Substitutions in a nanobody against ribonuclease P protein component 4

Target, ribonuclease P protein component 4 from Methanococcus vannielii: MKLKKKFLEKSKNIANERIDILMNFAQKELRCEKKERSKNYVLLSKKIAMRMRMPFPKEWRRRICKNCGSFLIYGKNSSVRIKSKNYSHVVITCLECKHIFRIPIKKSK

Starting nanobody, numbered sequentially along the chain: QLQLVESGGGLVQAGGSMRLSCAASRNIEFYAMGWHRQAPGKQRELVAKIEGDRTDYADSVKGRFTISRDNTKNTVYLQMNSLKVEDTAVYYCAAISITEGRVYWGQGTQVTVSS

Folding the sequences together gives this model.
Amino acid sequence: MKLKKKFLEKSKNIANERIDILMNFAQKELRCEKKERSKNYVLLSKKIAMRMRMPFPKEWRRRICKNCGSFLIYGKNSSVRIKSKNYSHVVITCLECKHIFRIPIKKSK
Amino acid sequence: QLQLVESGGGLVQAGGSMRLSCAASRNIEFYAMGWHRQAPGKQRELVAKIEGDRTDYADSVKGRFTISRDNTKNTVYLQMNSLKVEDTAVYYCAAISITEGRVYWGQGTQVTVSS
Repeated sequence: MKLKKKFLEKSKNIANERIDILMNFAQKELRCEKKERSKNYVLLSKKIAMRMRMPFPKEWRRRICKNCGSFLIYGKNSSVRIKSKNYSHVVITCLECKHIFRIPIKKSK
Repeated sequence: QLQLVESGGGLVQAGGSMRLSCAASRNIEFYAMGWHRQAPGKQRELVAKIEGDRTDYADSVKGRFTISRDNTKNTVYLQMNSLKVEDTAVYYCAAISITEGRVYWGQGTQVTVSS
């Protein structure tokens, strides 16, 4: 029976909308120097995604530190560089917790 | 898609100055922007980067080069003073998008410093 599937799909859409709202609050609070409130909004967003068994939205996934949960703003609480030897990765340092993570560079064409 | 166009390169005497510009096709406020250079037979290297209000420079250019940007013109600048022959290279503008997982490169502009 597909009724449960339809309900779950609508619940996931609502969850995505709530995550967007919370992540925008996280950004606003960080810009106002309220780091702990910003982290709390990120935490709530992750809990919603986990509860709904859905992947964290792609547009937000790379804007949080996987280690400490901080919302990332370039030049404020994070630093970005290109791995110089083979230019294969973007290297991100979270300046709050010093965790380093890498994003592979997509080849154009 | 972000497009970057460098300009301002050319021939200059040692001890001279030159200003490079990198015009972006879109708002650059939220990109990590930088200048890289590649001399003949050498690897491309970071020269300068600007992330928000923070700047960083390669040791070989500190005190001589200044990176800046004008977000209203979507343009990044590299002011190069006290130029040396070893600064001769093709200079590339770069923009890093963490969200997309992409680095955008310009076509490069030649800077030649003669003694």

Every structure and binding outcome here came from computation rather than experiment.

1. The first mutant carried G101P in CDR3, where the glycine made a backbone-to-backbone hydrogen bond with target K106. The substitution seemed not to matter for predicted binding, and the starting sequence remained the working design. Proline, which has no amide hydrogen, gave up that bond and rested against target R62 and I103. Hydrogen bonds from binder H36 to target Y87 and binder I98 to target R62 also went, so the new packing may only have offset the losses.

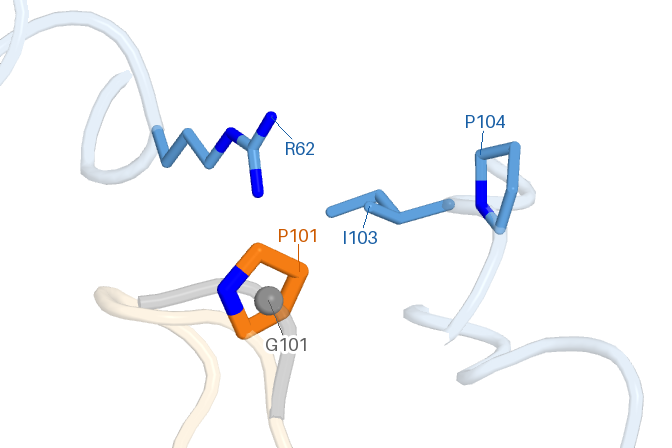
G101P beside target R62, I103 and P104, with the old residue gray, the new one orange and target residues blue. The close-ups each come from a single predicted structure, whose polar contacts are dashed; the text follows the consensus of the predictions, so the two can differ.

2. F30Y added a hydroxyl to a CDR1 ring that only grazed target R31 and Y74. Relative to the working design, the mutant was predicted to be an equivalent binder, and it was not kept. The tyrosine lay against target R31 and hydrogen-bonded to it, while a backbone bond to target R62 passed from binder I98 to E100. These changes brought no evident net gain.

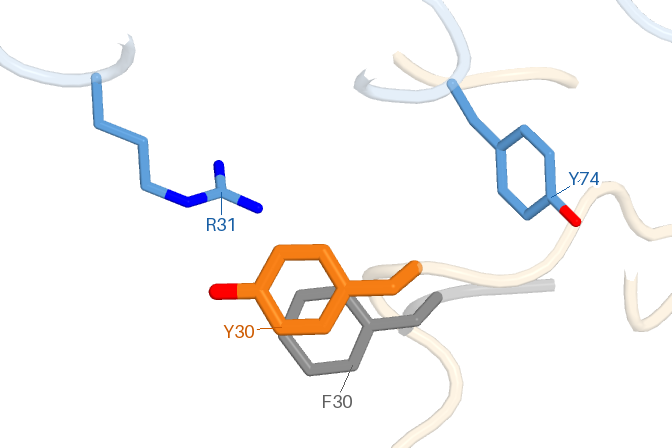
F30Y with target R31 and Y74.

3. G101Q put a long polar side chain on the glycine that paired with the backbone of target K106. It probably left the modelled nanobody binding about as tightly, and the working design stood. Glutamine kept that pairing, hydrogen-bonded to target R62 and the P104 backbone, and contacted target R62, I103 and K106. As with proline, binder H36 and I98 lost their hydrogen bonds, which may have cancelled the benefit.

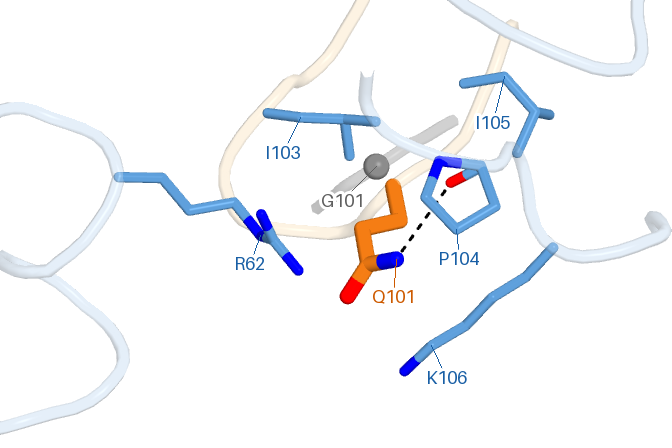
G101Q with target R62 and the stretch from I103 to K106.

4. G52S and G101S were made together. Binder G52, in CDR2, had brushed target Y74 and G75, while G101 had its backbone bond to target K106. The pair boosted predicted binding and became the working design. S52 settled against target Y74, and S101 added a hydrogen bond to target R62. The whole pose shifted: binder E51 and R54 reached target R81, E51 bonded to the target I82 backbone, and binder R44 left target Y87. This mutant alone could not divide the credit between the serines.

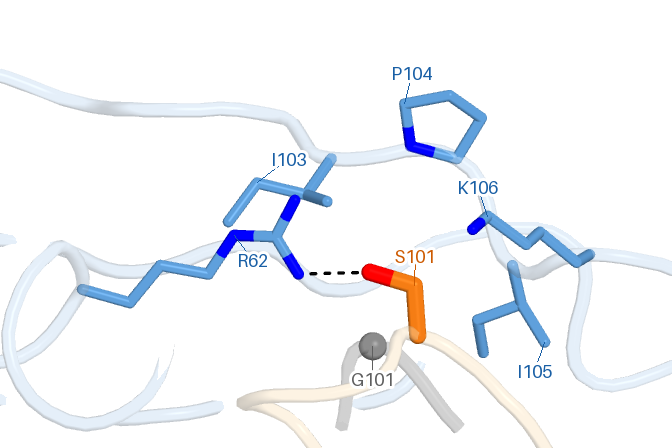
G101S, one of the paired substitutions, with target R62 and I103 to K106.

5. R54M and V103Q changed a CDR2 arginine that lay against target R81, despite their like charges, and a CDR3 valine that touched target Y87. The double mutant was predicted to bind less strongly than the working design and was dropped. Its modelled placement was too uncertain for contacts to be read. A polar amide may have suited the aromatic ring less well than valine did, but neither substitution was tested alone.

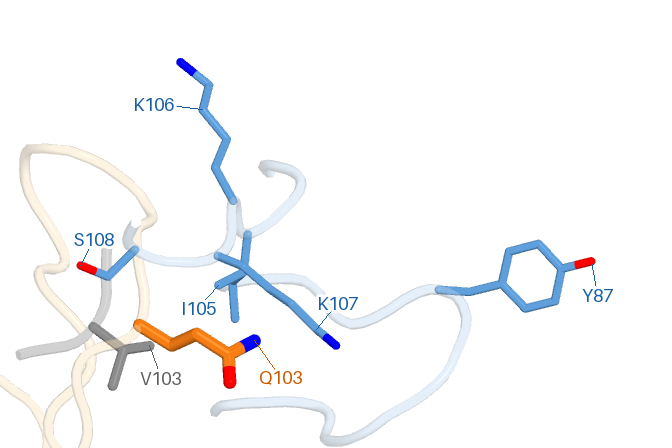
V103Q, one of the paired substitutions, with target Y87 and I105 to S108.

6. E29F replaced a CDR1 glutamate that had no consistent contact with the target. Against the working design, computed binding was weaker, so E29 stayed. The phenylalanine only skimmed target R31, and binder T99 picked up a contact with target E59. These contacts did not explain the loss, although leaving a large hydrophobic ring with little to cover may have contributed.

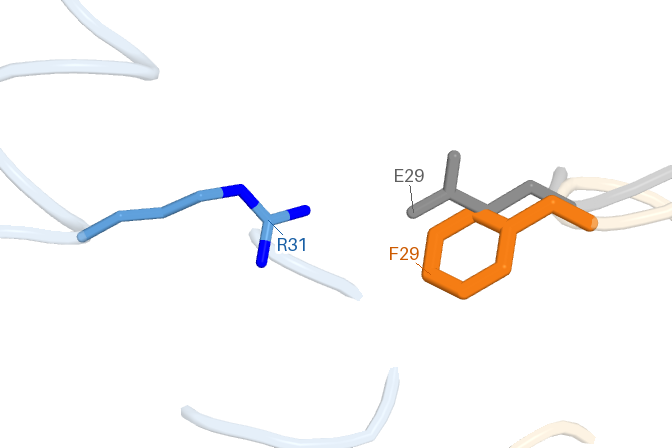
E29F with target R31.

7. V103L lengthened the CDR3 side chain that rested on target Y87. It seemed to help predicted binding and was carried forward. Leucine kept target Y87, reached K107, and used its backbone to hydrogen-bond with target K106 and S108. Binder K49, I96 and T99 also gained contacts with target S84, I105 and E59, respectively. The longer nonpolar side chain likely bridged Y87 and the target's C-terminal segment, helping the two backbones to pair.

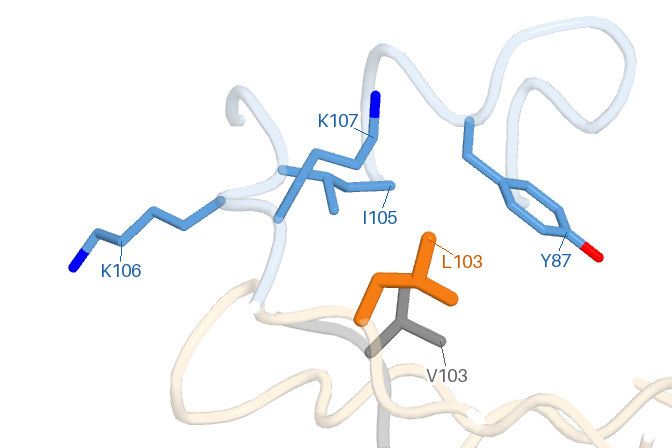
V103L with target Y87, I105, K106 and K107.

8. I96V trimmed one carbon from a CDR3 residue seated among target I82, Y87 and I105. Relative to the working design, it made the nanobody a far better predicted binder, and it was adopted. Valine touched the same residues, while the recent contacts of binder K49 with target S84 and binder T99 with target E59 disappeared. The contacts did not account for so large a gain; possibly the smaller side chain fitted this hydrophobic patch with less strain.

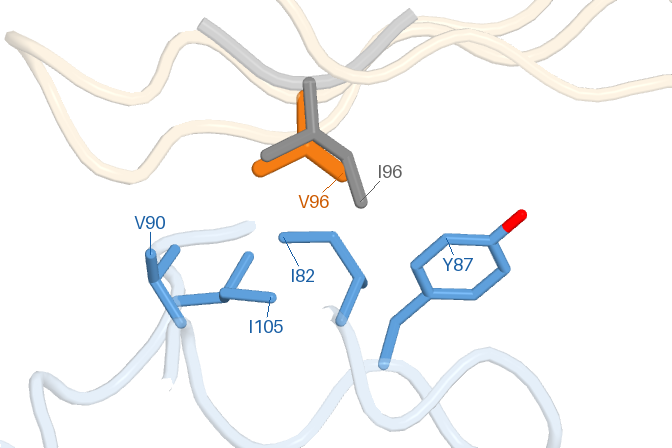
I96V with target I82, Y87, V90 and I105.

9. S101G restored the original glycine where serine hydrogen-bonded to target R62 and paired with the K106 backbone. It probably left the modelled nanobody binding less tightly, so S101 was retained. The backbone pairing survived, but target R62 lost its bonds to both binder 101 and I98, and binder S52 lost one to the target V80 backbone. Since glutamine had also reached R62 without benefit, serine's value may have lain in doing so while leaving neighbouring bonds intact.

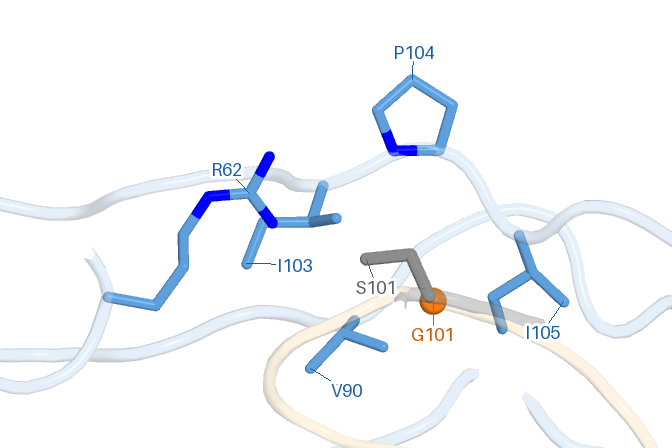
S101G with target R62, V90 and I103 to I105.

10. S52G reverted the other serine, which lay against target Y74 and hydrogen-bonded to the V80 backbone. It sharply reduced predicted binding and was rejected. Glycine made only glancing contact with target Y74 and G75, and a new bond from binder R102 to the target K107 backbone did not compensate. The small hydroxyl side chain likely anchored CDR2 to the target strand, and glycine may also have loosened the loop.

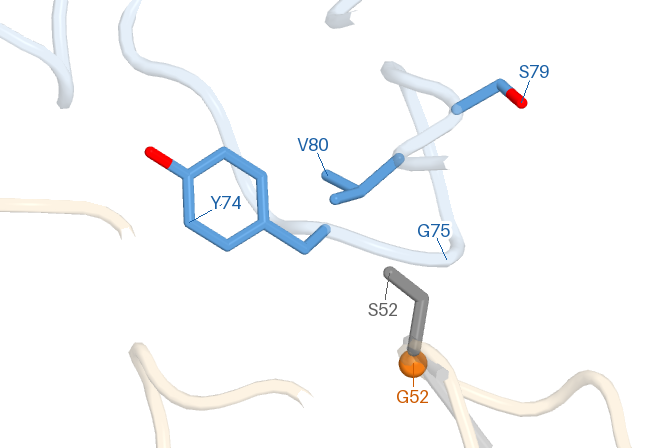
S52G with target Y74, G75, S79 and V80.

11. E51V put a branched nonpolar residue in place of the CDR2 glutamate that ran along target R81 and bonded to the I82 backbone. This mutant seemed, in the prediction, to bind far less strongly than the working design, which was kept. Valine touched only target V80. Binder S52 lost its bond to the target backbone, and binder R54 parted from target R81. The glutamate had probably both held the strand and eased the approach of the two arginines.

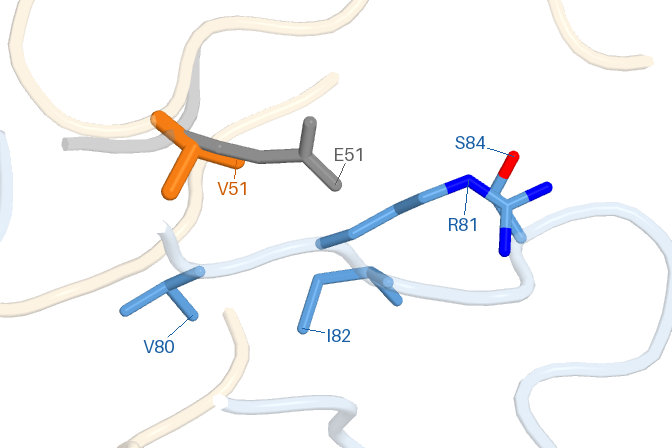
E51V with target V80, R81, I82 and S84.

12. R54N and T99D altered the arginine beside target R81 and a CDR3 threonine whose backbone bonded to target R62. Compared with the working design, predicted binding was weaker, and neither was kept. D99 formed a salt bridge with target R63 and a hydrogen bond with Y74, but N54 scarcely reached target R81. The backbone bonds from binder 98 and 99 to target R62 went, as did the bond from binder S52 to target V80. Those losses may have outweighed the salt bridge, though neither substitution could be blamed individually.

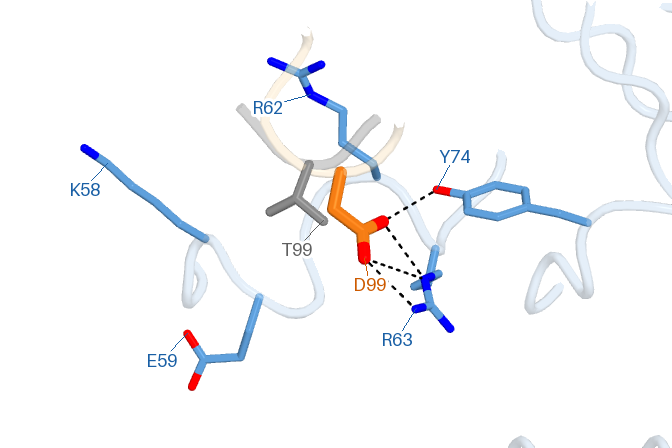
T99D, one of the paired substitutions, with target K58, E59, R62, R63 and Y74.

13. R102L removed the charge from a CDR3 residue that leaned on target K106. It seemed to make little difference to computed binding, and R102 stayed. Leucine made the same contact, and nothing else changed. The contact therefore probably relied on the hydrocarbon part of the side chain, which either residue could supply.

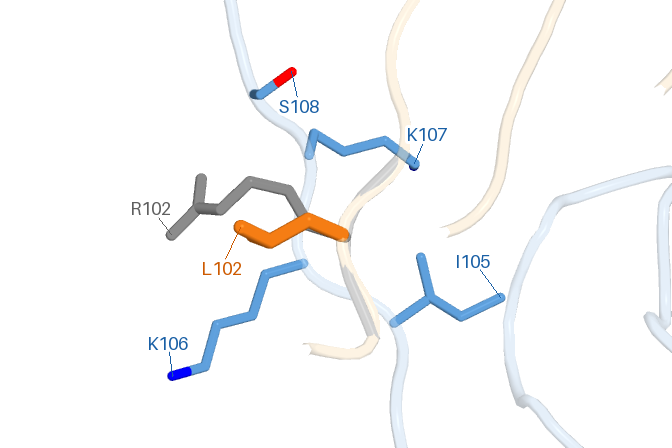
R102L with target I105, K106, K107 and S108.

14. F30Y and S101G were combined. In the working design, F30 now lay against target R63 and Y74, and S101 bonded to target R62 and K106. The pair made the nanobody a poorer predicted binder and was set aside. Tyrosine kept the ring contacts and added a hydrogen bond to target R63, but the bonds lost with S101G alone were lost again. The glycine was thus the likelier cause, and the added hydroxyl did not rescue it.

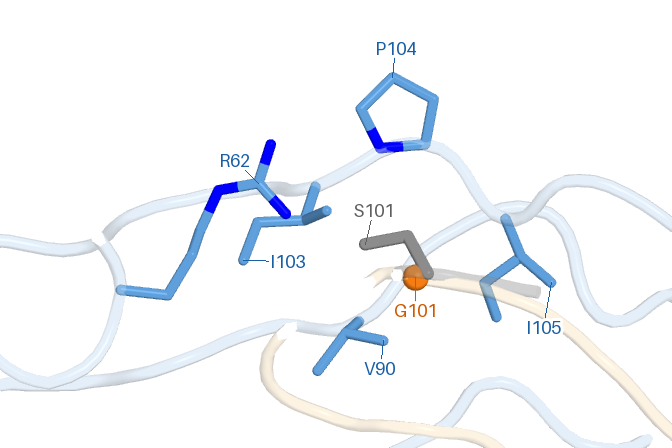
S101G, made here alongside F30Y, with target R62, V90 and I103 to I105.

15. I98E introduced a charge at a CDR3 isoleucine that nestled against target Y74 and V80 and bonded through its backbone to target R62. It probably left the modelled nanobody binding far less tightly, and I98 was retained. No reliable pose emerged, so the reason could only be inferred from the old site. A carboxylate there would have had to shed water against a largely nonpolar surface, a cost that the target's many basic residues apparently did not repay.

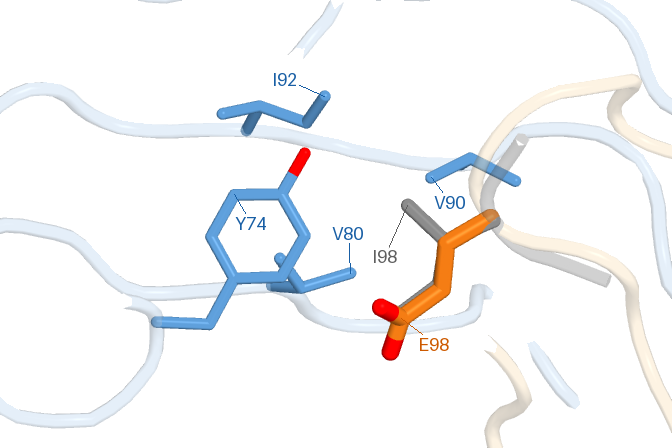
I98E with target Y74, V80, V90 and I92.

16. E51D shortened the glutamate that contacted target R81 and the I82 backbone, while keeping its charge. It reduced expected binding and was not adopted. Aspartate still touched target R81 but no longer made the hydrogen bond. Together with the larger loss for valine, this suggested that negative charge was useful here, but that glutamate's reach was needed as well.

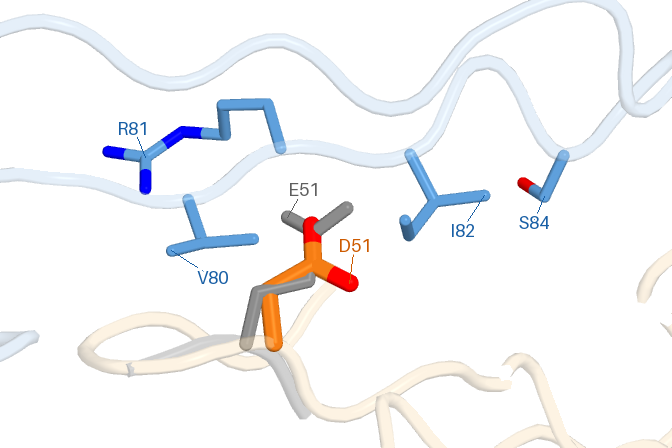
E51D with target V80, R81, I82 and S84.

17. F30Q exchanged the CDR1 ring lying on target R63 and Y74 for a flexible amide. Against the working design, predicted binding came out weaker, and F30 stayed. Glutamine still touched target Y74, but its packing against target R63 gave way to a hydrogen bond. Since tyrosine had been tolerated in the starting design, a broad aromatic surface seemed to matter more here than an extra polar bond.

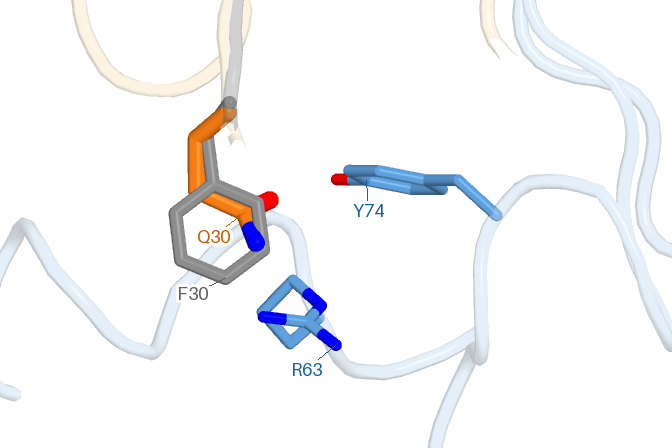
F30Q with target R63 and Y74.

The best design overall was mutant 8, which carried G52S, I96V, G101S and V103L. It was predicted to bind far better than the starting nanobody, and its interface was modelled with confidence.

Final sequence: QLQLVESGGGLVQAGGSMRLSCAASRNIEFYAMGWHRQAPGKQRELVAKIESDRTDYADSVKGRFTISRDNTKNTVYLQMNSLKVEDTAVYYCAAVSITESRLYWGQGTQVTVSS

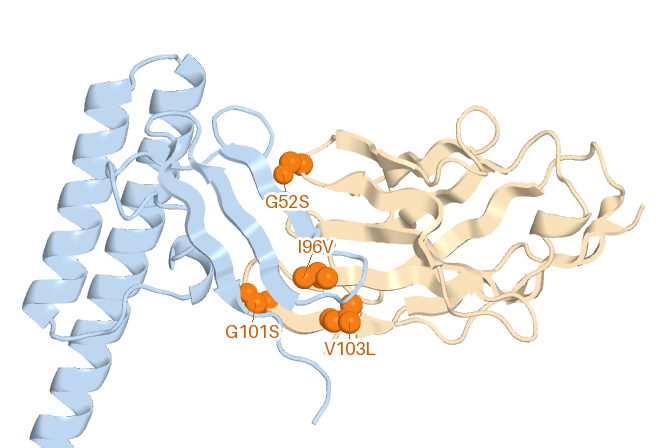
The final complex, with the target pale blue, the binder pale orange and the side chains that differ from the start as orange spheres.

The predictions favored a binder whose CDR3 brought well-sized nonpolar side chains to the target: valine at 96 against target I82, Y87 and I105, isoleucine at 98 against target Y74 and V80, and leucine at 103 between target Y87 and K107. An aromatic ring at binder 30 suited target R63 and Y74. Framework H36 and W105 also met target Y87 but were never varied, while binder 102 accepted either arginine or leucine.

The favored polar residues were those of a suitable length to make specific hydrogen bonds: binder E51 and S52 to the target backbone at I82 and V80, and binder S101 to target R62. The predictions argued against glycine at 52 or 101, a shorter or nonpolar residue at 51, a negative charge at 98, glutamine at 30 and phenylalanine at 29. New side-chain bonds, even a salt bridge, brought no predicted gain in mutants that also broke the backbone bond from binder I98 to target R62.